User: The target is the anti-sigma factor antagonist from a Chloroflexota bacterium.

Target sequence: MSHSAFSDPHRIQYFEVIGRVDGTNTVSLFETLDKAIANGFTQLILDLNGVVYINSAGLRELVMIFKRVQQKGGMLHIANPSDYVKTVLELVGLDTLFEIHTNFSLDLLNLSRDNGSILHPQICYLS

Starting nanobody: QVQLQESGGGLVQAGGSLRLSCAASGSTSGIPVMGWYRQAPGKEREQVAGIFRDGSTNYADSVKGRFTISRDNDTVYLQMNSLKPEDTAVYYCAALKFPSRSDLDFTIYWGQGTQVTVSS

Structure prediction before any mutation:
């Protein structure tokens, strides 16, 4: 299966988030992903498999990232959200704004380590 | 706290109609979003429809054109027309309370569910 948004691996940046997306640490999610956008990555994958909680500050960051990447013709992809996070996104209508992928792994994209365009940073929040 | 009570479920023949209601009570000041979910036996719970206080709505693709969500203050309704056997499920009302100065978290409230059974 192919997904047209992933046809250019040099435009894809992958992040794994661990902890809470709630705006309570010294490094914001927005700042991290905005740097990727500034470097030309237009397909941002934010893997939330390690996230069980999100609040309004976290949602605001996601919307800001989406708006910024959309201005560059790209998309924010939310991978592996918990049932709680997915339900919040659905109820507020953001699931129609972001591309949401369940059971996501990098292997499904046939992306290699030698691509150079894929980083696997973990964004950890302490609560 | 918010309590949600569904009503209007039942047994209906394929092609028929049902109207579900969900009333919110308790600390309901300003519930911005309400919606309906459903869960069939052996399946994961899925969104059916949602409605904001300003009246804007969304629907799952599987129910577009057949189901209509509406809202009167803190009561939400789901009009289900042209029902199919695959619509058989327990239907749950959901309400989302947005964060405030005193509570920085989203809170999801669920009803106990009402059974809808569509026979062929």
């Amino acid at each position: 299966m192919s997904h047209s948004a992933f046809s250019d691996p040099h435009r894809i940046q992958y992040f794994e988030v661990i902890g809470r997306v709630d705006g309570t640490n010294t490094v914001s999610l927005f700042e991290t992903l905005d740097k990727a956008i500034a470097n030309g990555f237009t397909q941002l994958i934010l893997d939330l498999n390690g996230v069980v909680y999100i609040n309004s500050a976290g949602l605001r960051e996601l919307v800001m990232i989406f708006k910024r990447v959309q201005q560059k013709g790209g998309m924010l992809h939310i991978a592996n959200p918990s049932d709680y996070v997915k339900t919040v996104l659905e109820l507020v209508g953001l699931d129609t704004l972001f591309e949401i992928h369940t059971n996501f792994s990098l292997d499904l994209l046939n992306l290699s380590r030698d691509n150079g365009s894929i980083l696997h940073p973990q964004i950890c929040y302490l609560s | 706290q918010v309590q949600l009570q569904e009503s209007g479920g039942g047994l209906v023949q394929a092609g028929g109609s049902l109207r579900l209601s969900c009333a919110a009570s308790g600390s309901t000041s300003g519930i911005p979003v309400m919606g309906w979910y459903r869960q069939a036996p052996g399946k994961e719970r899925e969104q059916v429809a949602g409605i904001f206080r300003d009246g804007s709505t969304n629907y799952a693709d599987s129910v577009k054109g057949r189901f209509t969500i509406s809202r009167d203050n803190d009561t939400v309704y789901l009009q289900m027309n042209s029902l199919k056997p695959e619509d058989t499920a327990v239907y749950y009302c959901a309400a989302l309370k947005f964060p405030s100065r005193s509570d920085l978290d989203f809170t999801i409230y669920w009803g106990q569910g009402t059974q809808v059974t569509v026979s062929s």

Expert: Nothing here is measured; all structures and outcomes are computed predictions.

User: Numbering each chain sequentially, binder Phe52 rests on target Val92, and binder Ile108 on target Tyr84, Thr87 and Val88. Does p.Phe52Ile with p.Ile108Lys improve, impair or maintain binding?

Expert: It is predicted to impair binding, so the starting design remains the current lead. No reliable pose emerges. Losing a CDR2 ring or bringing a CDR3 charge onto a largely nonpolar helix face could be responsible.

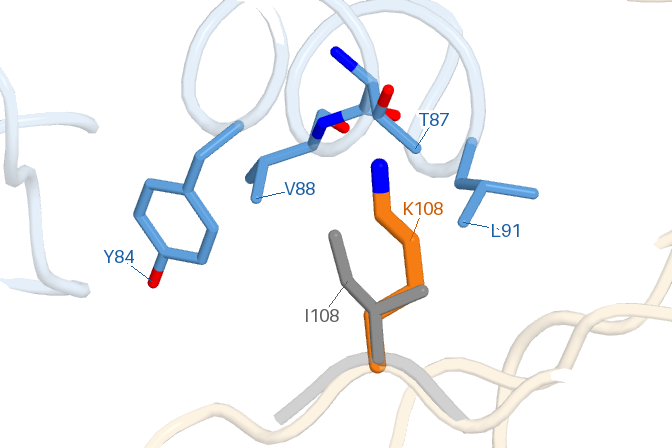
Replacement p.Ile108Lys is overlaid on the earlier pose, old side chain gray and new orange, with target Tyr84, Thr87, Val88 and Leu91 blue. The close-ups each come from a single predicted structure, whose polar contacts are dashed; only those that persist from model to model count as bonds in the text.

User: In CDR3, Leu104 grazes target Tyr53 and Asn55. Binder Phe106 contacts target Asn55, Ser56, Leu59 and Val88, and its backbone hydrogen-bonds to Tyr84. Is binding impaired by p.Leu104Asp with p.Phe106Asp?

Expert: Yes, predicted binding is impaired, and both are dropped. The binder cannot be placed with confidence, plausibly because a small carboxylate cannot fill the phenylalanine's hydrophobic site, though either replacement may contribute.

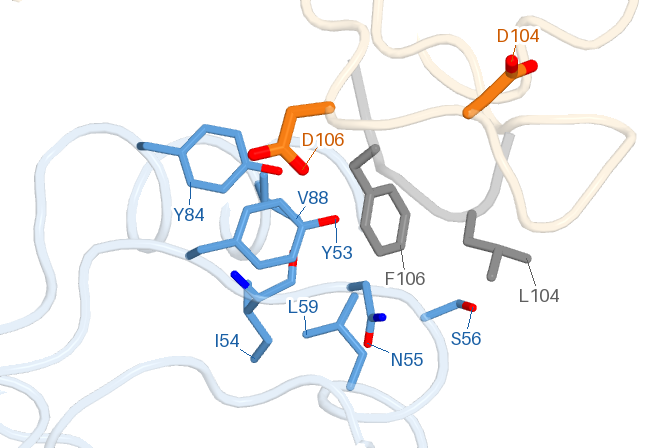
Replacements p.Phe106Asp and p.Leu104Asp are overlaid on the earlier pose near target Asn55, Leu59 and Val88.

User: Would ordering p.Leu104Trp alone, at that same glancing contact, give me a better binder?

Expert: No, a worse binder is expected, so leucine stays. The pose is uncertain; the indole may be too bulky beside the target's loop.

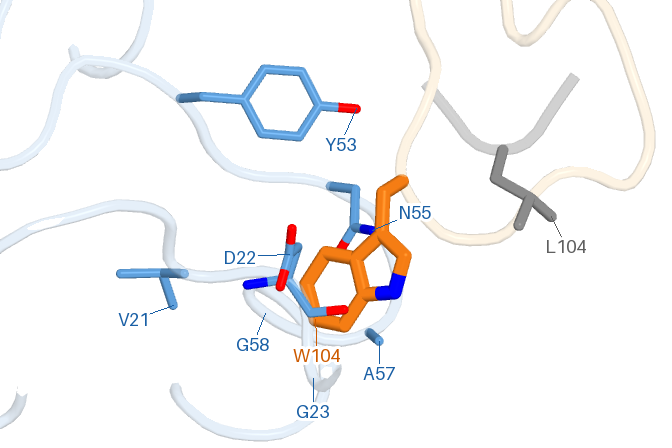
Replacement p.Leu104Trp is overlaid on the earlier pose near target Asp22, Tyr53 and Asn55.

User: CDR2 Asn58 has no lasting target contact. What does p.Asn58Arg do to the interaction?

Expert: It tightens the predicted interaction, and this mutant becomes the current lead. The arginine lies against target Gly93, probably because it spans a gap that asparagine cannot.

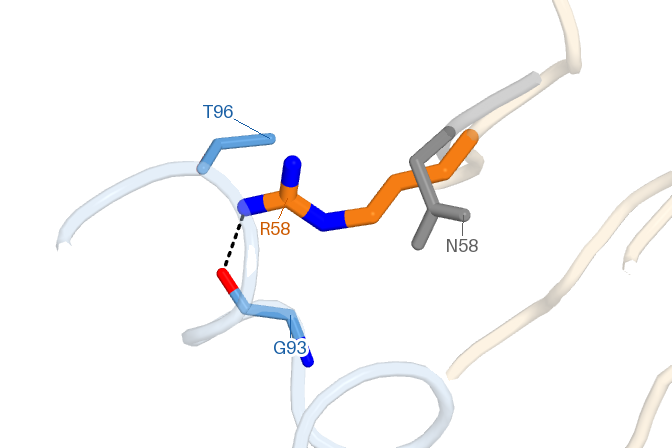
Replacement p.Asn58Arg appears with target Gly93 and Thr96.

User: CDR1 Val33 touches target Leu91, and binder Ile108 lies along the same helix. Estimate the effect of p.Val33Ala with p.Ile108Val.

Expert: Binding is expected to be maintained, and the current lead stands. The alanine still reaches target Leu91, while the valine meets Thr87 and Leu91. Both remain nonpolar, which may explain why trimming is tolerated.

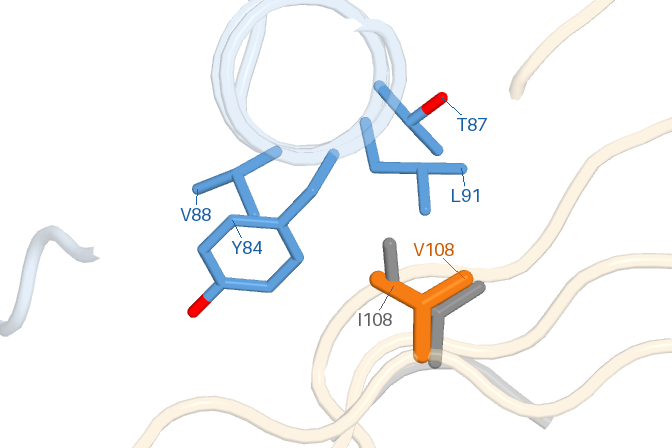
Replacement p.Ile108Val appears with target Tyr84, Thr87, Val88 and Leu91.

User: CDR1 Pro32 makes no consistent contact, and binder Phe52 sits on target Val92. Is binding impaired by p.Pro32Tyr with p.Phe52Tyr?

Expert: Not at all; modelled binding is enhanced, and both join the current lead. Binder Tyr52 hydrogen-bonds to the backbone of target Leu91, while binder Tyr32 brushes target Leu91 and Val92. Binder Leu104 also settles on target Asn55 and bonds to Ser56 through its backbone. The hydroxyl added at 52 plausibly helps, but neither replacement is tested alone.

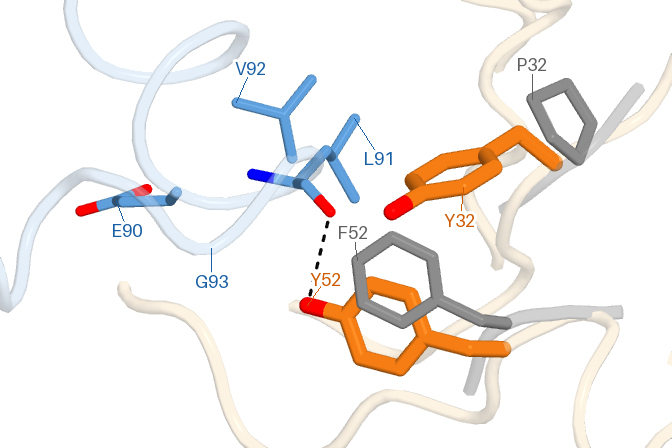
Replacements p.Phe52Tyr and p.Pro32Tyr appear with target Glu90 through Gly93.

User: With binder Tyr52 and Leu104 making those bonds, would p.Tyr52Lys with p.Leu104Glu give me a better binder?

Expert: No, a far worse one is predicted, and neither is kept. The lysine bonds to the backbone of target Val92, but the glutamate has no stable contact. Giving up both the ring and the hold on target Ser56 probably weakens two patches at once.

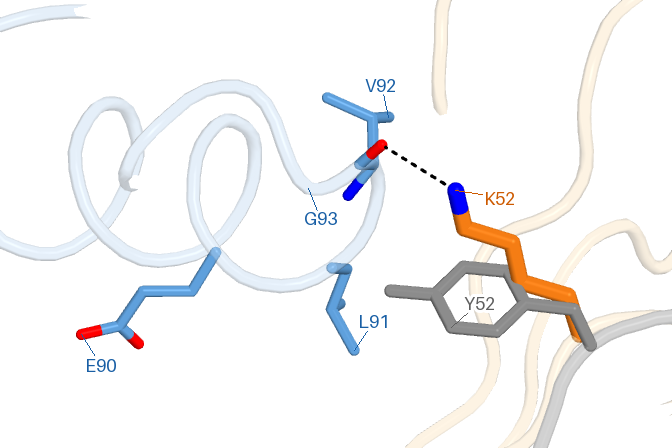
Replacement p.Tyr52Lys appears with target Glu90 through Gly93.

User: Binder Val33 touches target Leu91, and binder Leu104 holds target Asn55 and Ser56. Say what p.Val33Ala with p.Leu104Glu does.

Expert: Nothing notable; the computed interaction holds, and the current lead is unchanged. The alanine keeps its contact, while the glutamate only skims target Tyr53, Asn55 and Ser56. New contacts from binder Tyr32 and Tyr52 may compensate. This suggests the lysine matters in the previous mutant's decline.

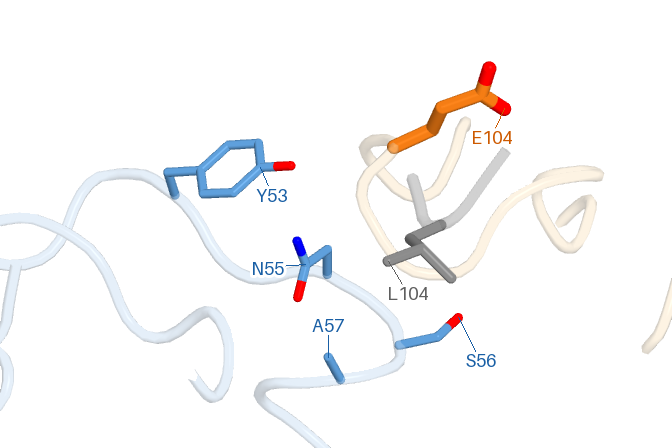
Replacement p.Leu104Glu appears with target Tyr53, Asn55 and Ser56.

User: In CDR3, Arg101 has no regular target partner, while Asp105 touches and hydrogen-bonds to target Tyr53. Estimate the effect of p.Arg101Pro with p.Asp105Thr.

Expert: Binding is predicted to improve, and both carry forward. The threonine keeps the aspartate's contacts and the proline adds none, so contacts do not explain the gain. Proline might stiffen the loop in a useful shape.

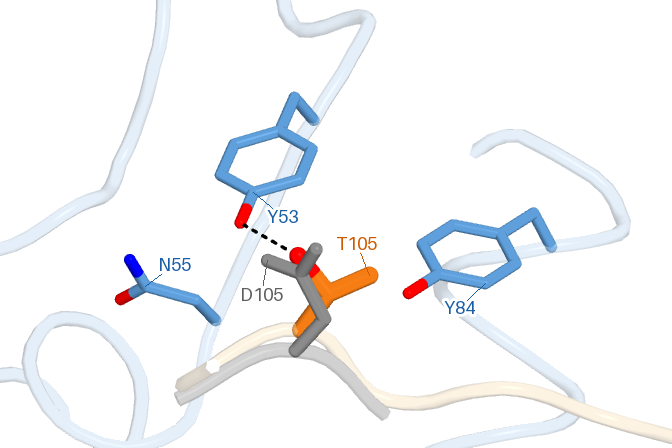
Replacement p.Asp105Thr appears with target Tyr53, Asn55 and Tyr84.

User: CDR3 Leu96 meets target Leu91, and binder Ile108 now covers target Tyr84, Thr87 and Leu91. Is binding impaired by p.Leu96Tyr with p.Ile108Phe?

Expert: Yes, severely in the prediction, so both are discarded. No dependable pose remains. Two aromatic rings may overcrowd a helix face that suits aliphatic side chains.

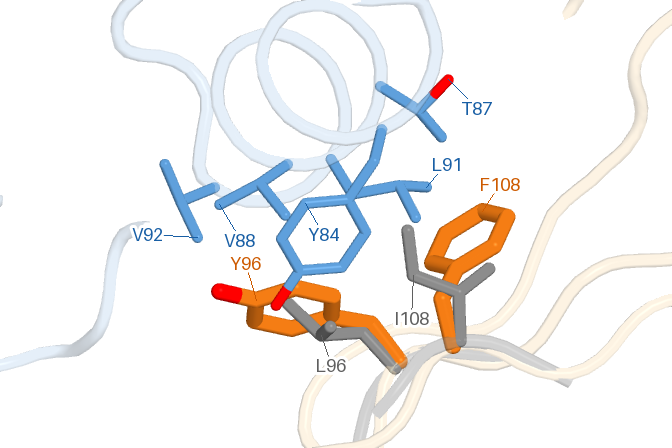
Replacements p.Ile108Phe and p.Leu96Tyr are overlaid on the earlier pose near target Tyr84, Thr87 and Leu91.

User: Binder Leu104 holds target Asn55 and Ser56, and binder Ile108 covers that helix face. Would p.Leu104Glu with p.Ile108Val give me a better binder?

Expert: No, a worse one is expected, and the current lead stays. The valine keeps the helix contacts, and the glutamate touches target Asn55 but loses the backbone bond to Serine 56. Each is tolerated in an earlier mutant, so the cost may come from their pairing or the altered CDR3.

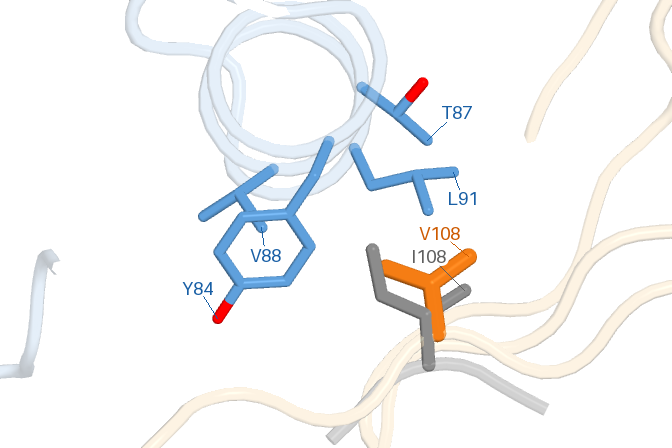
Replacement p.Ile108Val is shown beside target Tyr84, Thr87 and Leu91.

User: Binder Tyr52 and Leu104 bond to the target backbone at Leu91 and Ser56, respectively. What does p.Tyr52Val with p.Leu104Ala do?

Expert: It greatly loosens the modelled interaction, and neither is adopted. The valine loses steady contact, and the alanine only grazes target Tyr53 and Asn55. Both seem too short for their sites, and binder Thr105 also loses its hydrogen bond.

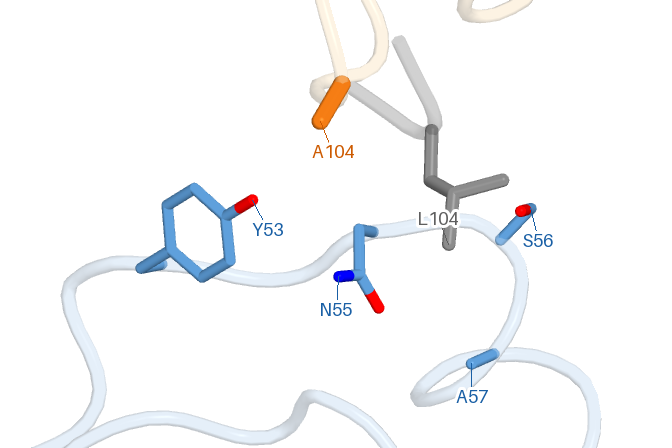
Replacement p.Leu104Ala appears with target Tyr53, Asn55 and Ser56.

User: Binder Thr105 bonds to target Tyr53, and binder Ile108 touches target Tyr84, Thr87 and Leu91. Estimate the effect of p.Thr105Tyr with p.Ile108Val.

Expert: Binding is predicted to be strongly impaired, so the current lead stands. The tyrosine bonds to target Asp22 and lies along Tyr53, Ile54 and Asn55, but binder Leu104 loses its hold on target Asn55 and Ser56. The valine no longer reaches target Leu91. The large ring may gain its contacts by displacing CDR3.

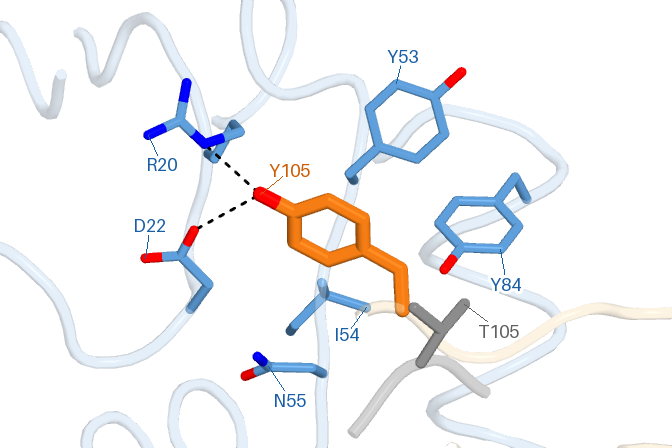
Replacement p.Thr105Tyr appears with target Asp22, Tyr53, Ile54 and Asn55.

User: Returning to binder Tyr52 and Leu104, with their bonds to the target backbone, is binding impaired by p.Tyr52Trp with p.Leu104Thr?

Expert: Yes, computed binding is impaired, and both are left out. The tryptophan rests on target Val92, and the threonine bonds to target Tyr53. These contacts apparently fail to make up for the two original bonds.

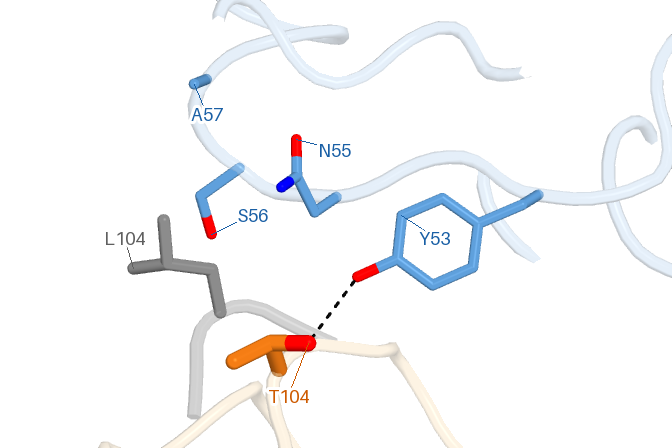
Replacement p.Leu104Thr appears with target Tyr53, Asn55 and Ser56.

User: CDR3 Pro99 touches target Ser56, and binder Phe106 sits among target Asn55, Ser56, Leu59 and Val88. Would p.Pro99Asp with p.Phe106Tyr give me a better binder?

Expert: No, a much worse one is predicted, so neither stays. The aspartate loses contact, while the tyrosine keeps the ring's partners and adds target Val92. Contacts alone hardly explain the drop; burying a hydroxyl or adding a charge to the loop may be costly.

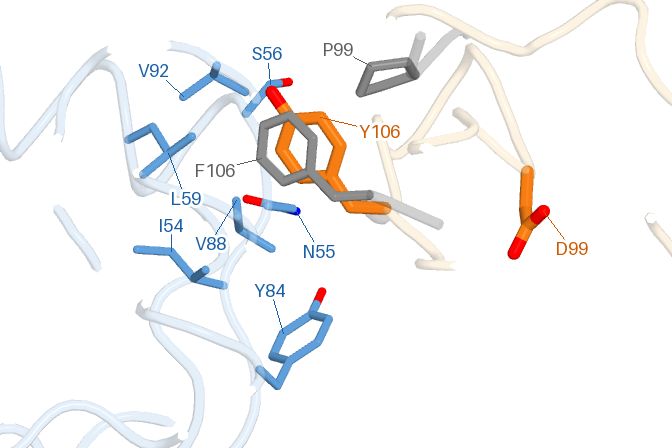
Replacements p.Phe106Tyr and p.Pro99Asp appear with target Ser56, Leu59, Val88 and Val92.

User: Binder Phe106 fills that site, and binder Ile108 lies on target Tyr84, Thr87 and Leu91. Say what p.Phe106Leu with p.Ile108Tyr does.

Expert: It sharply loosens the predicted interaction, and the current lead is retained. With no trustworthy pose, the reason is tentative: leucine may underfill one site while tyrosine crowds the other.

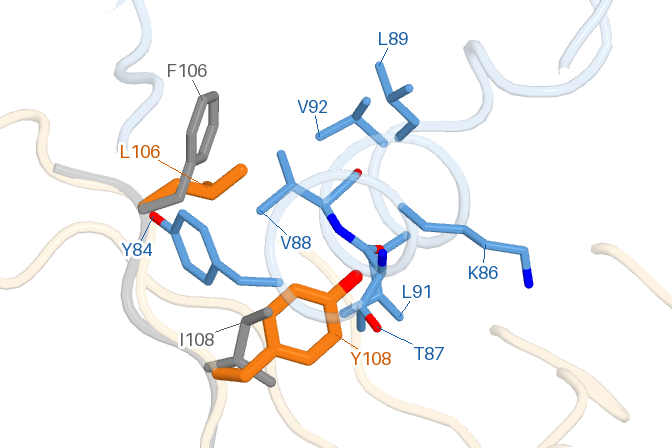
Replacements p.Phe106Leu and p.Ile108Tyr are overlaid on the earlier pose near target Tyr84, Thr87, Val88 and Leu91.

User: Binder Pro99 touches target Ser56, and binder Thr105 bonds to target Tyr53. Estimate the effect of p.Pro99Leu with p.Thr105Asp.

Expert: Binding is expected to improve, making this mutant the current lead. The leucine has no persistent contact, but the restored aspartate bonds to target Tyr53 and Asn55, and the backbone of binder Asp103 bonds to target Ser56. Binder Phe106 loses its bond to target Tyr84. Removing proline may let CDR3 resettle, though the two effects cannot be separated.

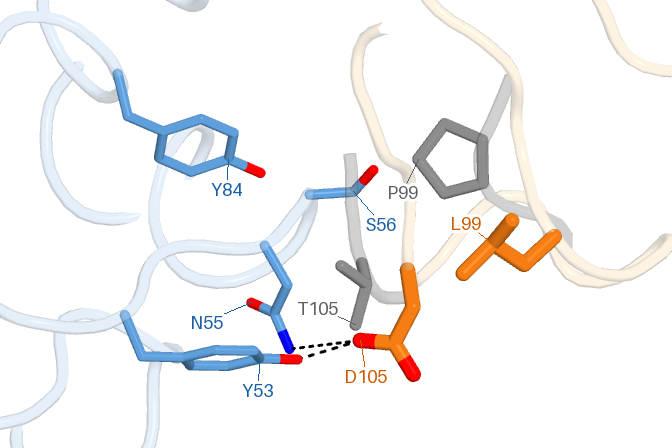
Replacements p.Thr105Asp and p.Pro99Leu appear with target Tyr53, Asn55 and Ser56.

User: CDR3 Thr107 only brushes target Tyr84. Is binding impaired by p.Thr107Asp?

Expert: No, predicted binding is preserved, and the current lead keeps threonine. The aspartate makes the same faint contact, suggesting a position peripheral enough to accept a charge.

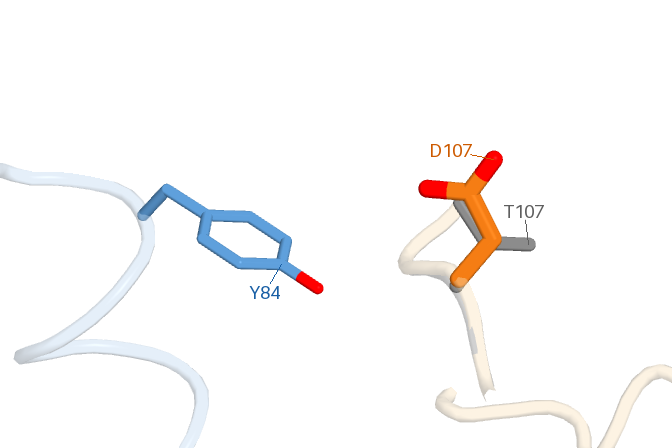
Replacement p.Thr107Asp appears with target Tyr84.

User: Which design is best overall, and what does this target want?

Expert: The best carries p.Pro32Tyr, p.Phe52Tyr, p.Asn58Arg, p.Pro99Leu and p.Arg101Pro. It is predicted to bind far better than the start, with a confidently modelled interface.

Its sequence: QVQLQESGGGLVQAGGSLRLSCAASGSTSGIYVMGWYRQAPGKEREQVAGIYRDGSTRYADSVKGRFTISRDNDTVYLQMNSLKPEDTAVYYCAALKFLSPSDLDFTIYWGQGTQVTVSS

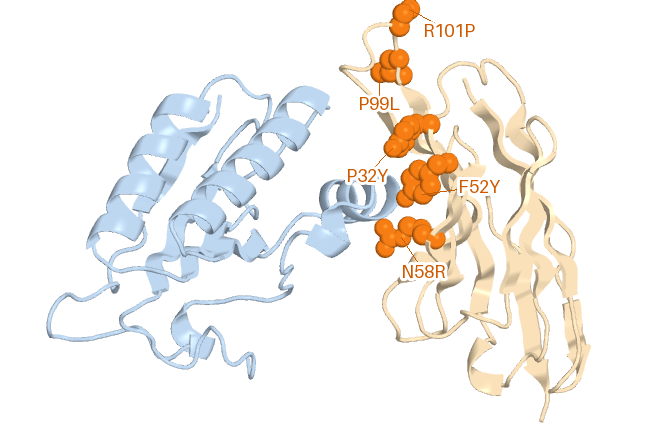
The final complex shows the target pale blue, the binder pale orange and side chains that differ from the start as orange spheres.

The predictions favor nonpolar cover for the target helix around Thr87, Val88 and Leu91. Binder Val33, Leu96 and Ile108 supply aliphatic side chains, flanked by framework Tyr37 and Trp110, which are never varied. Near the helix end, they favor binder Tyr32 on target Val92 and binder Tyr52 bonding to the backbone of target Leu91. The long, positive binder Arg58 bonds to the backbone of target Glu90 and forms a salt bridge with Asp95.

At target Tyr53 through Leu59, they favor a closely fitted CDR3: Leu104 with its backbone bonded to target Ser56, a small hydrogen-bonding residue at binder 105, and Phe106 against target Leu59 and Val88.

Mostly on the evidence of paired replacements, they disfavor giving up binder Tyr52 or Phe106, large rings at binder 96, 104, 105 or 108, and charges at the hydrophobic positions 106 and 108.